# Shaping a minibinder against a nucleoside 2-deoxyribosyltransferase

Our starting design was a 66-residue minibinder that laid its second and third helices against the nucleoside 2-deoxyribosyltransferase of a Lachnospiraceae bacterium. Every structure and outcome here was computed, and none comes from an assay.

Target sequence: MKIYLAGSCGSDKRTIMQCIAKHLRKLGHEVYCPFELKIENAWDYPQEVWAQMVFNADLKALNEADLMVMITPGRVSTAGTNWEQGYAYARCKPIIVFQYTREAVSLMTYCGCTNFYNMDCGDVDNSPEGLAARIALLVKHCLSTDTVKMPTSLVLT

Starting design: NKAEEELRAYRERLASLESVSDKLEFMAAYTEYVLSGGSSDLSPEERKELRKGVFKENTRYLNELP

Predicted starting complex, target first:
């Protein structure tokens, strides 16, 4: 399937996102990762031109995707990731959300998806490799089963 | 204990499957099962122990795939 892989691009999150993309591709999926997008001579462009190029590339990939996979810590999800979720929802794309902390989640994120999983199980392995392996397996499972939404703490934001 | 018994059963089931595709399908279904709480017969602590064992096995398997 064509998968749009969304999530915040922090240093720790980039490693997790890379591991997820690796496993999903190993399982036969085509994966678009916004953080892998390269714009030749990007620093030669005014900021506004560069921003439009990134937006157009991401939106094209999101339009072409069969599925959005979203990785979120919870309430501290970025504006860009939440915007992408809203767009995918409006386009009737399946959206699988993986929360990797026990932080409260925006009601918009939780309600605006098809499947929701909380990956923080206490003393279990939360390393990038461990999380990525579980996420890749759950994506494979979701493609063959009914909607699952694990309970989580919600906020109005 | 019950968690060790279920983990043994998981490993035996996984070993009995012939293909990588069948193993991955079983691993995927069991991952959701243990993440969603697993068997009602297990205590919260036993459920956590089972998840630890299953996730460790799955991570090792996926990392070793060509």
């Amino acid at each position: 399937m064509k998968i749009y892989l969304a999530g915040s691009c922090g240093s720790d999150k980039r490693t997790i996102m890379q591991c997820i993309a690796k496993h999903l591709r190993k399982l036969g999926h085509e994966v678009y990762c916004p953080f892998e997008l390269k714009i030749e001579n990007a620093w030669d462009y005014p900021q506004e031109v560069w921003a439009q190029m990134v937006f157009n590339a991401d939106l094209k990939a999101l339009n072409e995707a069969d599925l959005m996979v979203m990785i979120t810590p919870g309430r501290v999800s970025t504006a860009g990731t939440n915007w992408e979720q809203g767009y995918a929802y409006a386009r009737c794309k399946p959206i699988i959300v993986f929360q990797y902390t026990r932080e409260a989640v925006s009601l918009m994120t939780y309600c605006g998806c098809t499947n929701f999983y909380n990956m923080d199980c206490g003393d279990v392995d939360n390393s990038p490799e461990g999380l990525a392996a579980r996420i890749a397996l759950l994506v494979k499972h979701c493609l063959s089963t009914d909607t699952v939404k694990m309970p989580t703490s919600l906020v109005l934001t | 204990n019950k968690a060790e018994e279920e983990l043994r059963a998981y490993r035996e089931r996984l070993a009995s499957l012939e293909s990588v595709s069948d193993k991955l399908e079983f691993m995927a279904a069991y991952t959701e099962y243990v993440l969603s709480g697993g068997s009602s017969d297990l205590s919260p602590e036993e459920r956590k122990e089972l998840r630890k064992g299953v996730f460790k096995e799955n991570t090792r398997y996926l990392n070793e795939l060509p």

On the binder's second helix, Leu24, Met27, Ala28, Thr31, Glu32 and Leu35 covered a patch including the target's Tyr117, Leu137, Leu138 and His141. On the third, Lys48, Lys52 and Phe55 met a target loop around Asp123 and Val124, while Asn58, Thr59 and Leu62 followed the target helix running through Glu129 and Leu137. The backbone of the binder's Leu62 and Leu65 hydrogen-bonded to the target's Lys26.

Each variant carried mutations in the binder and was compared with the parent sequence, the best design up to that point.

## 1. Positions 28 and 58

Changing alanine 28 to valine and asparagine 58 to serine was predicted to impair binding severely. Both original residues had rested against the target's Leu137, and Ala28 also against its His141. The variant could not be placed reliably, so we can only infer that branched valine crowded a tight spot. The starting design remained the parent.

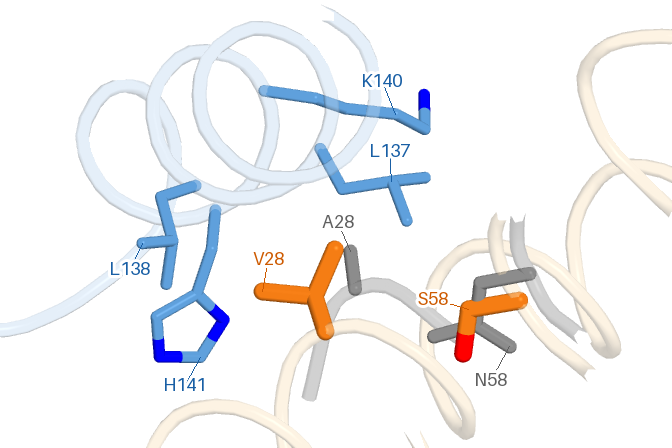
Alanine 28 to valine and asparagine 58 to serine near the target's Leu137 and His141, with old side chains gray, new ones orange and target residues blue. Each close-up shows one of several predicted models, with close polar atoms joined by dashes; the description keeps to bonds found in a majority of the models.

## 2. Positions 25 and 52

With glutamate 25 to aspartate and lysine 52 to arginine, binding was predicted to improve. Glu25 had only brushed the target's Lys140, whereas Asp25 formed a salt bridge with it, perhaps because the shorter chain positioned the charge better. Arg52 touched the target's Val124 more lightly than lysine had. The bridge was the likelier contributor, though untested alone. Both mutations were carried forward.

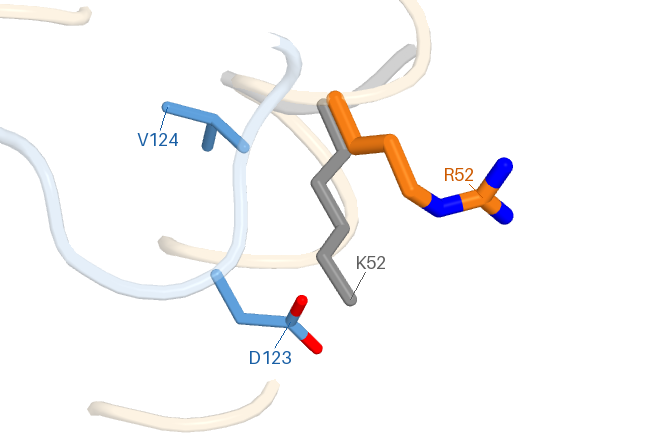
Lysine 52 to arginine beside the target's Asp123 and Val124.

## 3. Positions 29 and 32

Alanine 29 to glutamate, paired with glutamate 32 to histidine, was predicted to stabilize the complex. Position 29 still just grazed the target's His141. His32 kept glutamate's contacts with the target's Tyr117 and His141, traded Leu138 for Val148, and hydrogen-bonded to Tyr117. A ring that can both pack and hydrogen-bond plausibly suited this partly aromatic patch. Both mutations joined the parent sequence.

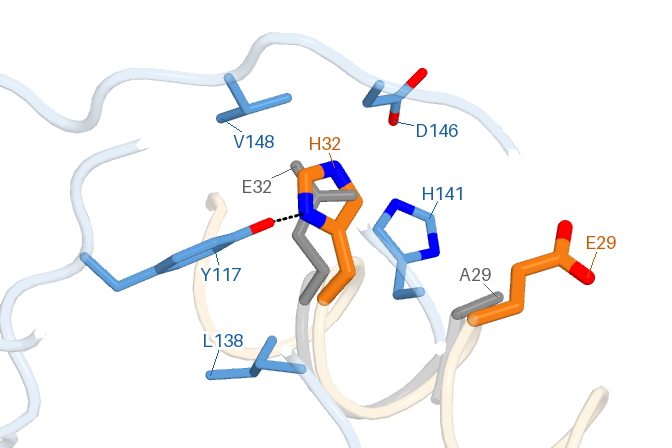
Glutamate 32 to histidine and alanine 29 to glutamate, with the target's Tyr117, His141 and Val148.

## 4. Positions 21 and 35

Next came serine 21 to leucine and leucine 35 to asparagine, which underperformed badly in silico. Ser21 had been peripheral, while Leu35 had leaned on the target's Tyr117. No dependable arrangement emerged, but a polar amide would probably be a poor substitute in that hydrophobic contact.

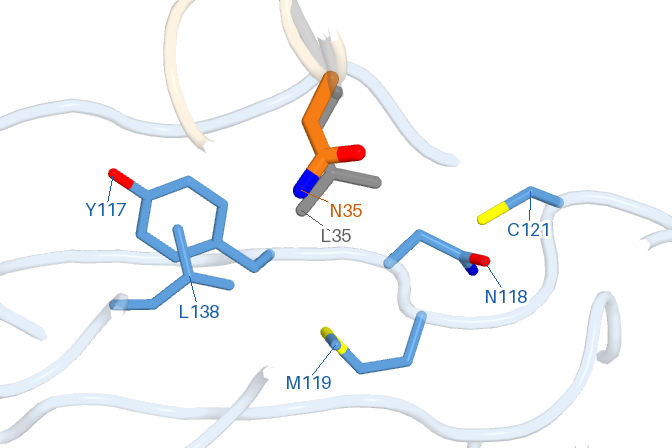
Leucine 35 to asparagine, overlaid on the parent's pose near the target's Tyr117, Met119 and Leu138.

## 5. Positions 55 and 59

Phenylalanine 55 to asparagine and threonine 59 to asparagine were together predicted to weaken binding sharply. Phe55 had lain against the target's Cys121 and Arg134. Asn55 lost Cys121 and hydrogen-bonded to the target's Gly130 backbone, while Asn59 added a bond to the target's His23. These bonds apparently could not replace a broad ring, perhaps because polar groups must shed water to form them.

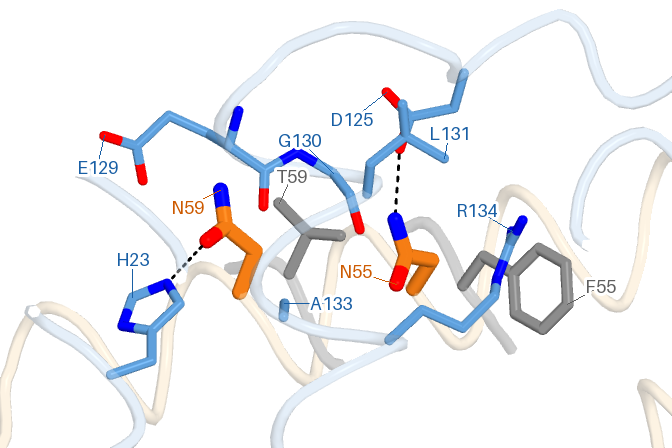
Phenylalanine 55 and threonine 59, each changed to asparagine, with the target's His23, Glu129, Gly130 and Arg134.

## 6. Positions 24 and 52

The variant with leucine 24 to glutamine and arginine 52 back to lysine was inferior by the score. Gln24 kept leucine's partners, the target's Leu27 and Lys140, and Lys52 made fuller contact with the target's Asp123 and Val124. The contacts alone did not explain the decline, though glutamine may have been too polar beside a target leucine.

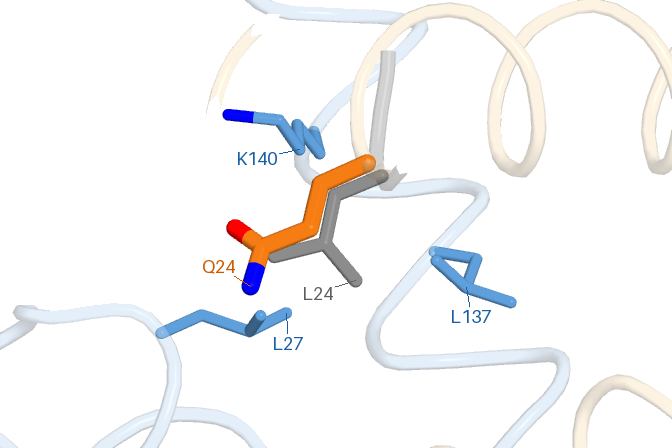
Leucine 24 to glutamine among the target's Leu27, Leu137 and Lys140.

## 7. Positions 52 and 55

Introducing arginine 52 to tyrosine with phenylalanine 55 to arginine was predicted to destabilize the complex greatly. Arg52 had only skimmed the target's Val124, but Phe55 had covered part of its Arg134. The variant's placement was uncertain; putting one positive charge beside another was a plausible problem.

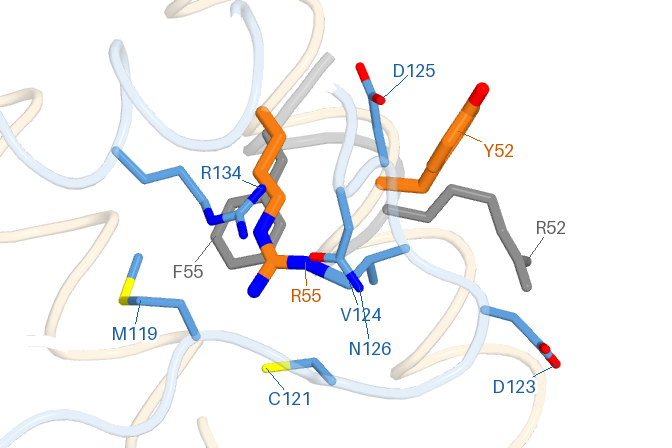
Phenylalanine 55 to arginine and arginine 52 to tyrosine near the target's Cys121, Val124 and Arg134.

## 8. Positions 25 and 28

For aspartate 25 to glycine and alanine 28 to methionine, the prediction was heavily impaired binding. No trustworthy pose was found. Glycine removed the charge that had paired with the target's Lys140, and methionine presumably needed more room than alanine had occupied against the target's Leu137 and His141.

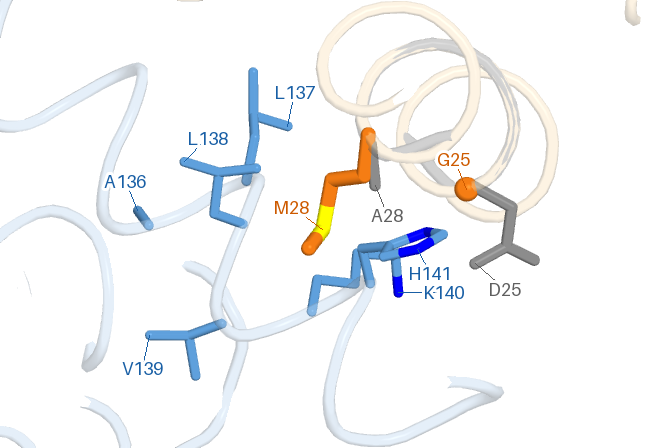
Alanine 28 to methionine and aspartate 25 to glycine, overlaid on the parent's pose by the target's Leu137, Lys140 and His141.

## 9. Positions 51 and 55

Arginine 51 to isoleucine plus phenylalanine 55 to tyrosine underperformed in silico. Arg51 had made only glancing contact with the target's Cys121. Both new residues reached the target's Val124, and Tyr55 retained the old ring's partners. The added packing left the result unexplained, and neither mutation could be singled out.

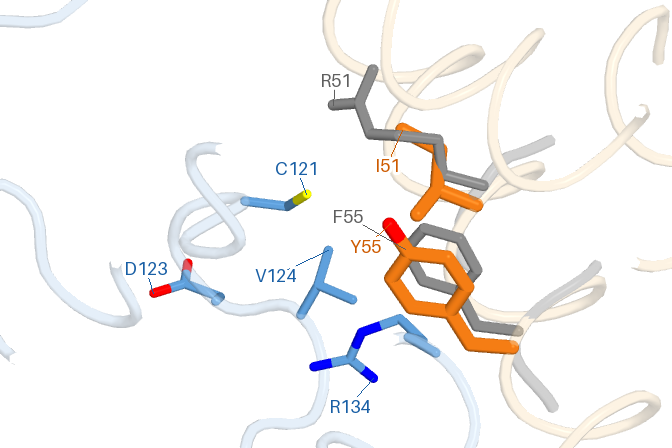
Phenylalanine 55 to tyrosine and arginine 51 to isoleucine, with the target's Cys121, Asp123, Val124 and Arg134.

## 10. Positions 25 and 65

Binding was predicted to weaken with aspartate 25 to methionine and leucine 65 to glutamine. Met25 lay along the target's Lys140 and Ser144 but could not form a salt bridge. Gln65 preserved the backbone bond to the target's Lys26, leaving the lost charge pair as the more evident suspect.

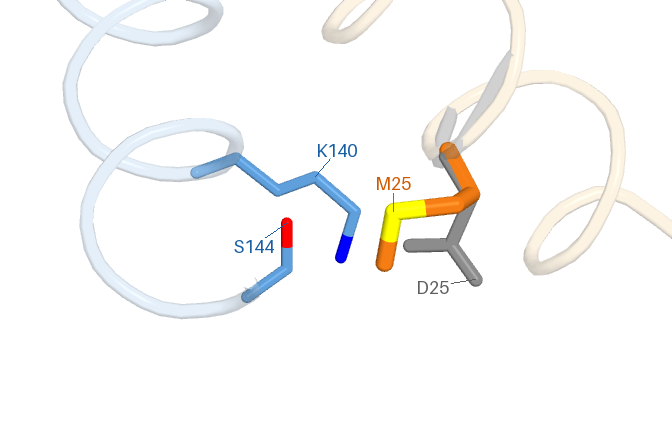
Aspartate 25 to methionine beside the target's Lys140 and Ser144.

## 11. Positions 28 and 63

Combining alanine 28 to tyrosine with asparagine 63 to glutamine gave a variant far inferior by the score. Tyr28 reached the target's Leu138 but lost alanine's contacts with Leu137 and His141, while Gln63 gained a backbone bond to the target's Lys26. Every enlargement of position 28 so far had accompanied a large decline, suggesting that the helices needed to approach closely there.

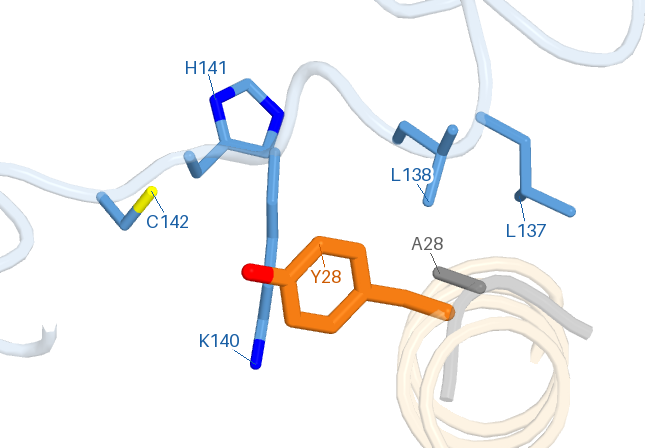
Alanine 28 to tyrosine among the target's Leu137, Leu138, Lys140 and His141.

## 12. Positions 55 and 66

Phenylalanine 55 to methionine, together with proline 66 to lysine, was predicted to impair binding. Met55 kept the target's Arg134 and exchanged Cys121 for Val124. The binder's last residue stayed at the fringe of the target's Lys26. A flexible chain may have filled the site less well than a flat ring, although the added lysine could also have mattered.

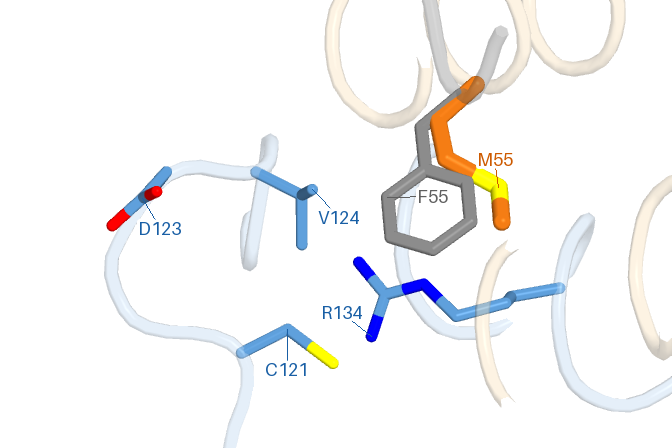
Phenylalanine 55 to methionine near the target's Cys121, Val124 and Arg134.

## 13. Positions 48 and 63

Lysine 48 to arginine and asparagine 63 to alanine were predicted to leave binding essentially unchanged. Arg48 formed a salt bridge with the target's Asp123, where lysine had held no steady contact. Ala63 replaced asparagine's faint contacts with a backbone bond to the target's Lys26. Such polar contacts may gain little in competition with water. The parent sequence was retained.

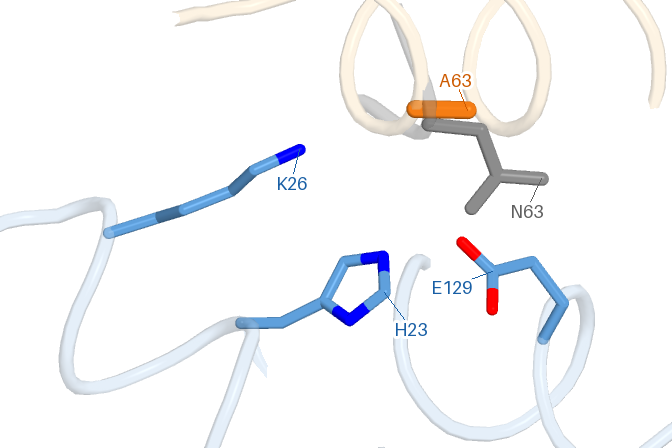
Asparagine 63 to alanine beside the target's His23, Lys26 and Glu129.

## 14. Positions 55 and 58

Phenylalanine 55 to tyrosine returned, now with asparagine 58 to valine, and the pair was predicted to strengthen binding. Tyr55 lay against the target's Val124 and Arg134, giving up Cys121. Where Asn58 had met only the target's Leu137, Val58 also reached Ala133 and Arg134, plausibly a better match for that largely nonpolar surface.

Tyrosine had appeared in an underperforming pair earlier, so its value may have depended on its neighbors. Both mutations entered the parent sequence.

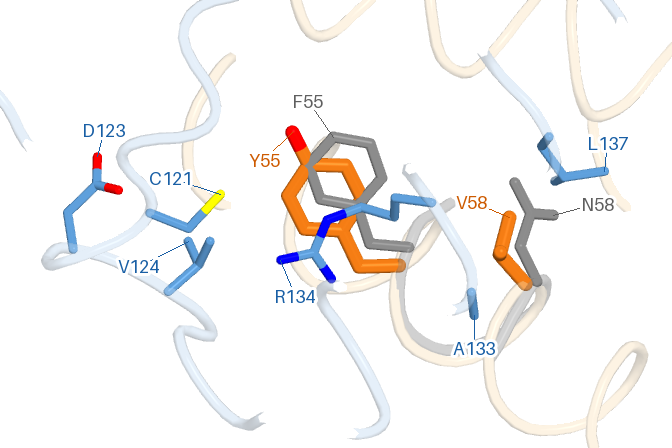
Phenylalanine 55 to tyrosine and asparagine 58 to valine, with the target's Val124, Ala133, Arg134 and Leu137.

## 15. Positions 62 and 63

Leucine 62 to serine with asparagine 63 to histidine was predicted to destabilize the complex. Ser62 kept the backbone bond to the target's Lys26 but lost leucine's contacts with the target's His23, Ala133 and Leu137. His63 found no lasting partner, and the binder's Lys48 replaced its Arg51 in a salt bridge with the target's Asp123. The missing hydrophobic bulk was the likeliest cost.

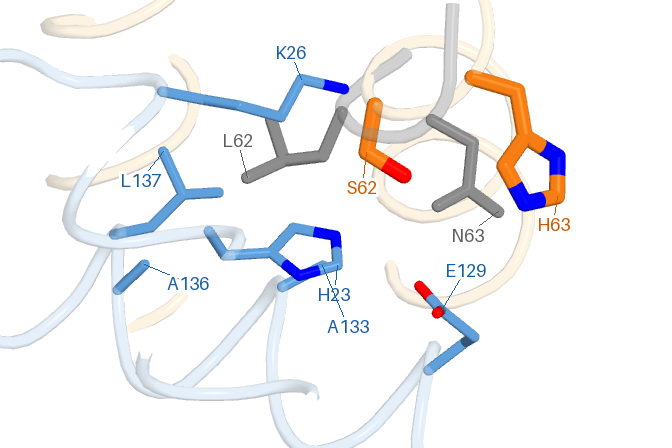
Leucine 62 to serine and asparagine 63 to histidine, with the target's His23, Lys26, Ala133 and Leu137.

## 16. Positions 21 and 58

With serine 21 to glutamate and valine 58 back to asparagine, the variant performed about as well as its parent in silico. Glu21 turned a marginal contact with the target's Lys140 into a salt bridge, while Asn58 retained only the target's Leu137. A gain may have offset a loss, or both may have mattered little. Neither mutation was kept.

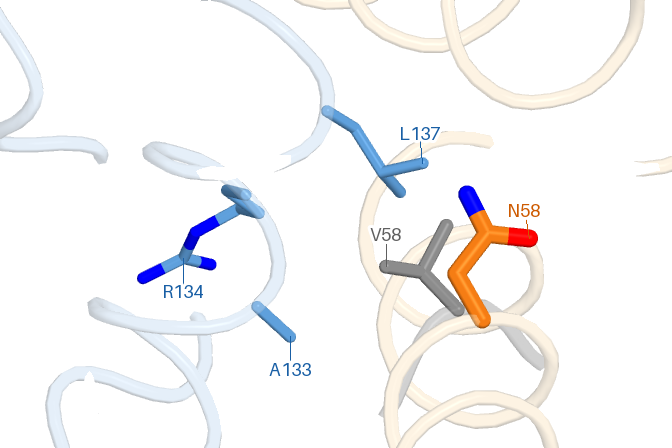
Valine 58 to asparagine near the target's Ala133, Arg134 and Leu137.

## 17. Positions 24 and 65

Substituting leucine 24 to tryptophan and leucine 65 to tyrosine was predicted to weaken binding markedly. Trp24 added the target's Leu137 to leucine's contacts, and Tyr65 kept its backbone bond to the target's Lys26. However, the binder's Leu62 lost its own bond to that lysine, hinting that the bulky rings disturbed the fit.

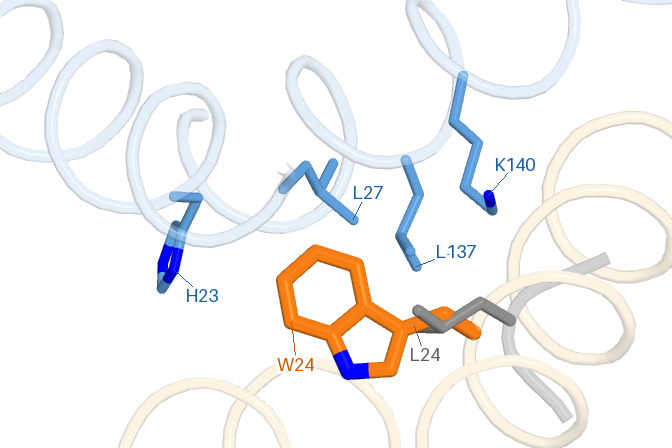
Leucine 24 to tryptophan among the target's Leu27, Leu137 and Lys140.

## 18. Positions 25 and 48

Aspartate 25 to glycine and lysine 48 to valine proved inferior by the score. Gly25 gave up the salt bridge with the target's Lys140, and glycine tends to loosen helices. Val48 still touched the target's Asp123 but lost lysine's hydrogen bond to its backbone and the contact with Val124. The binder's Arg51 also lost its bridge to Asp123, so several losses may have contributed.

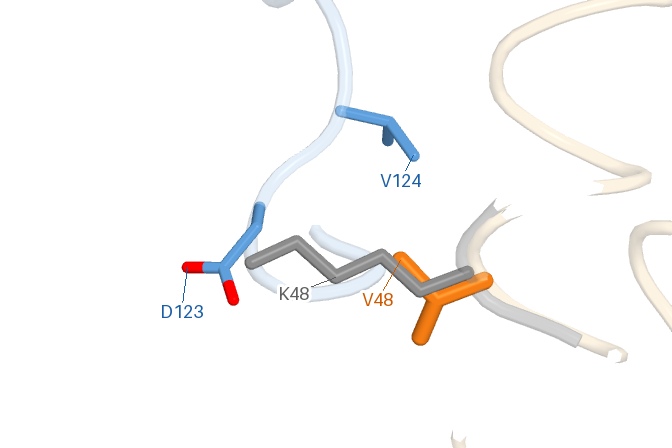
Lysine 48 to valine beside the target's Asp123 and Val124.

## 19. Positions 27 and 62

Methionine 27 to isoleucine, alongside leucine 62 to serine, was predicted to impair binding severely. Position 27 only grazed the target's Leu137 before and after. Ser62 again shed its contacts with the target's His23, Ala133 and Leu137, and the binder's Ala28 slipped off the target's His141. The decline was larger than with the earlier serine variant, so isoleucine may have disturbed the binder's own packing.

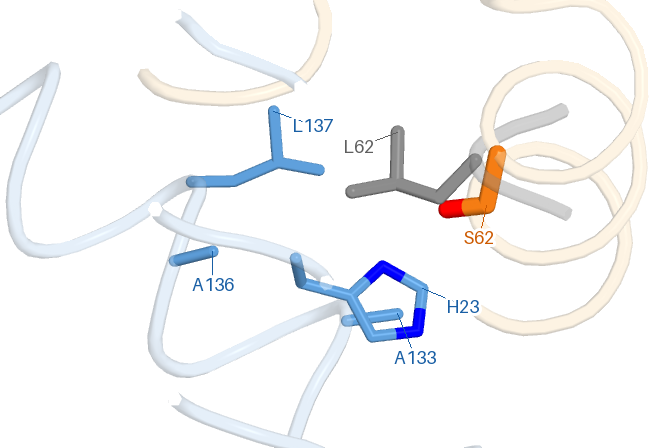
Leucine 62 to serine near the target's His23, Ala133 and Leu137.

## What this target wants from a binder

The best design was variant 14, which carried Asp25, Glu29, His32, Arg52, Tyr55 and Val58. It was far superior to the start by the score, with a confidently modelled interface.

Final design: NKAEEELRAYRERLASLESVSDKLDFMAEYTHYVLSGGSSDLSPEERKELRRGVYKEVTRYLNELP

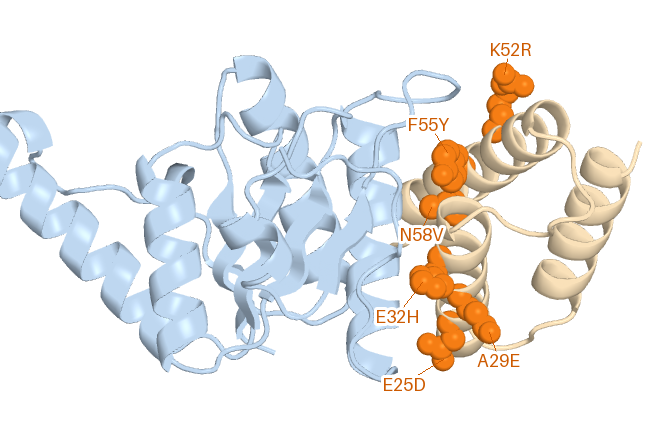
The final complex, with the target pale blue, the binder pale orange and side chains that differ from the start as orange spheres.

Because mutations came in pairs, these preferences are inferences. On the binder's second helix, the predictions favored a small alanine at 28 against the target's Leu137 and His141, with leucines at 24 and 35. They also favored aspartate at 25 for the target's Lys140, and histidine at 32 for its Tyr117.

On the third helix, they favored an aromatic ring at 55 over the target's Arg134, and leucine at 62 against its Ala133 and Leu137. Valine suited 58, though asparagine was tolerated in one pairing. Basic residues at 48, 51 and 52 complemented the target's Asp123 loop, and the binder's backbone at 62 and 65 held the target's Lys26.

The predictions argued against enlarging position 28, removing the charge at 25, losing the ring at 55, putting tryptophan at 24, or making 24, 35 or 62 polar. Extra hydrogen bonds and salt bridges did not reliably help, particularly when they came at the expense of close hydrophobic packing.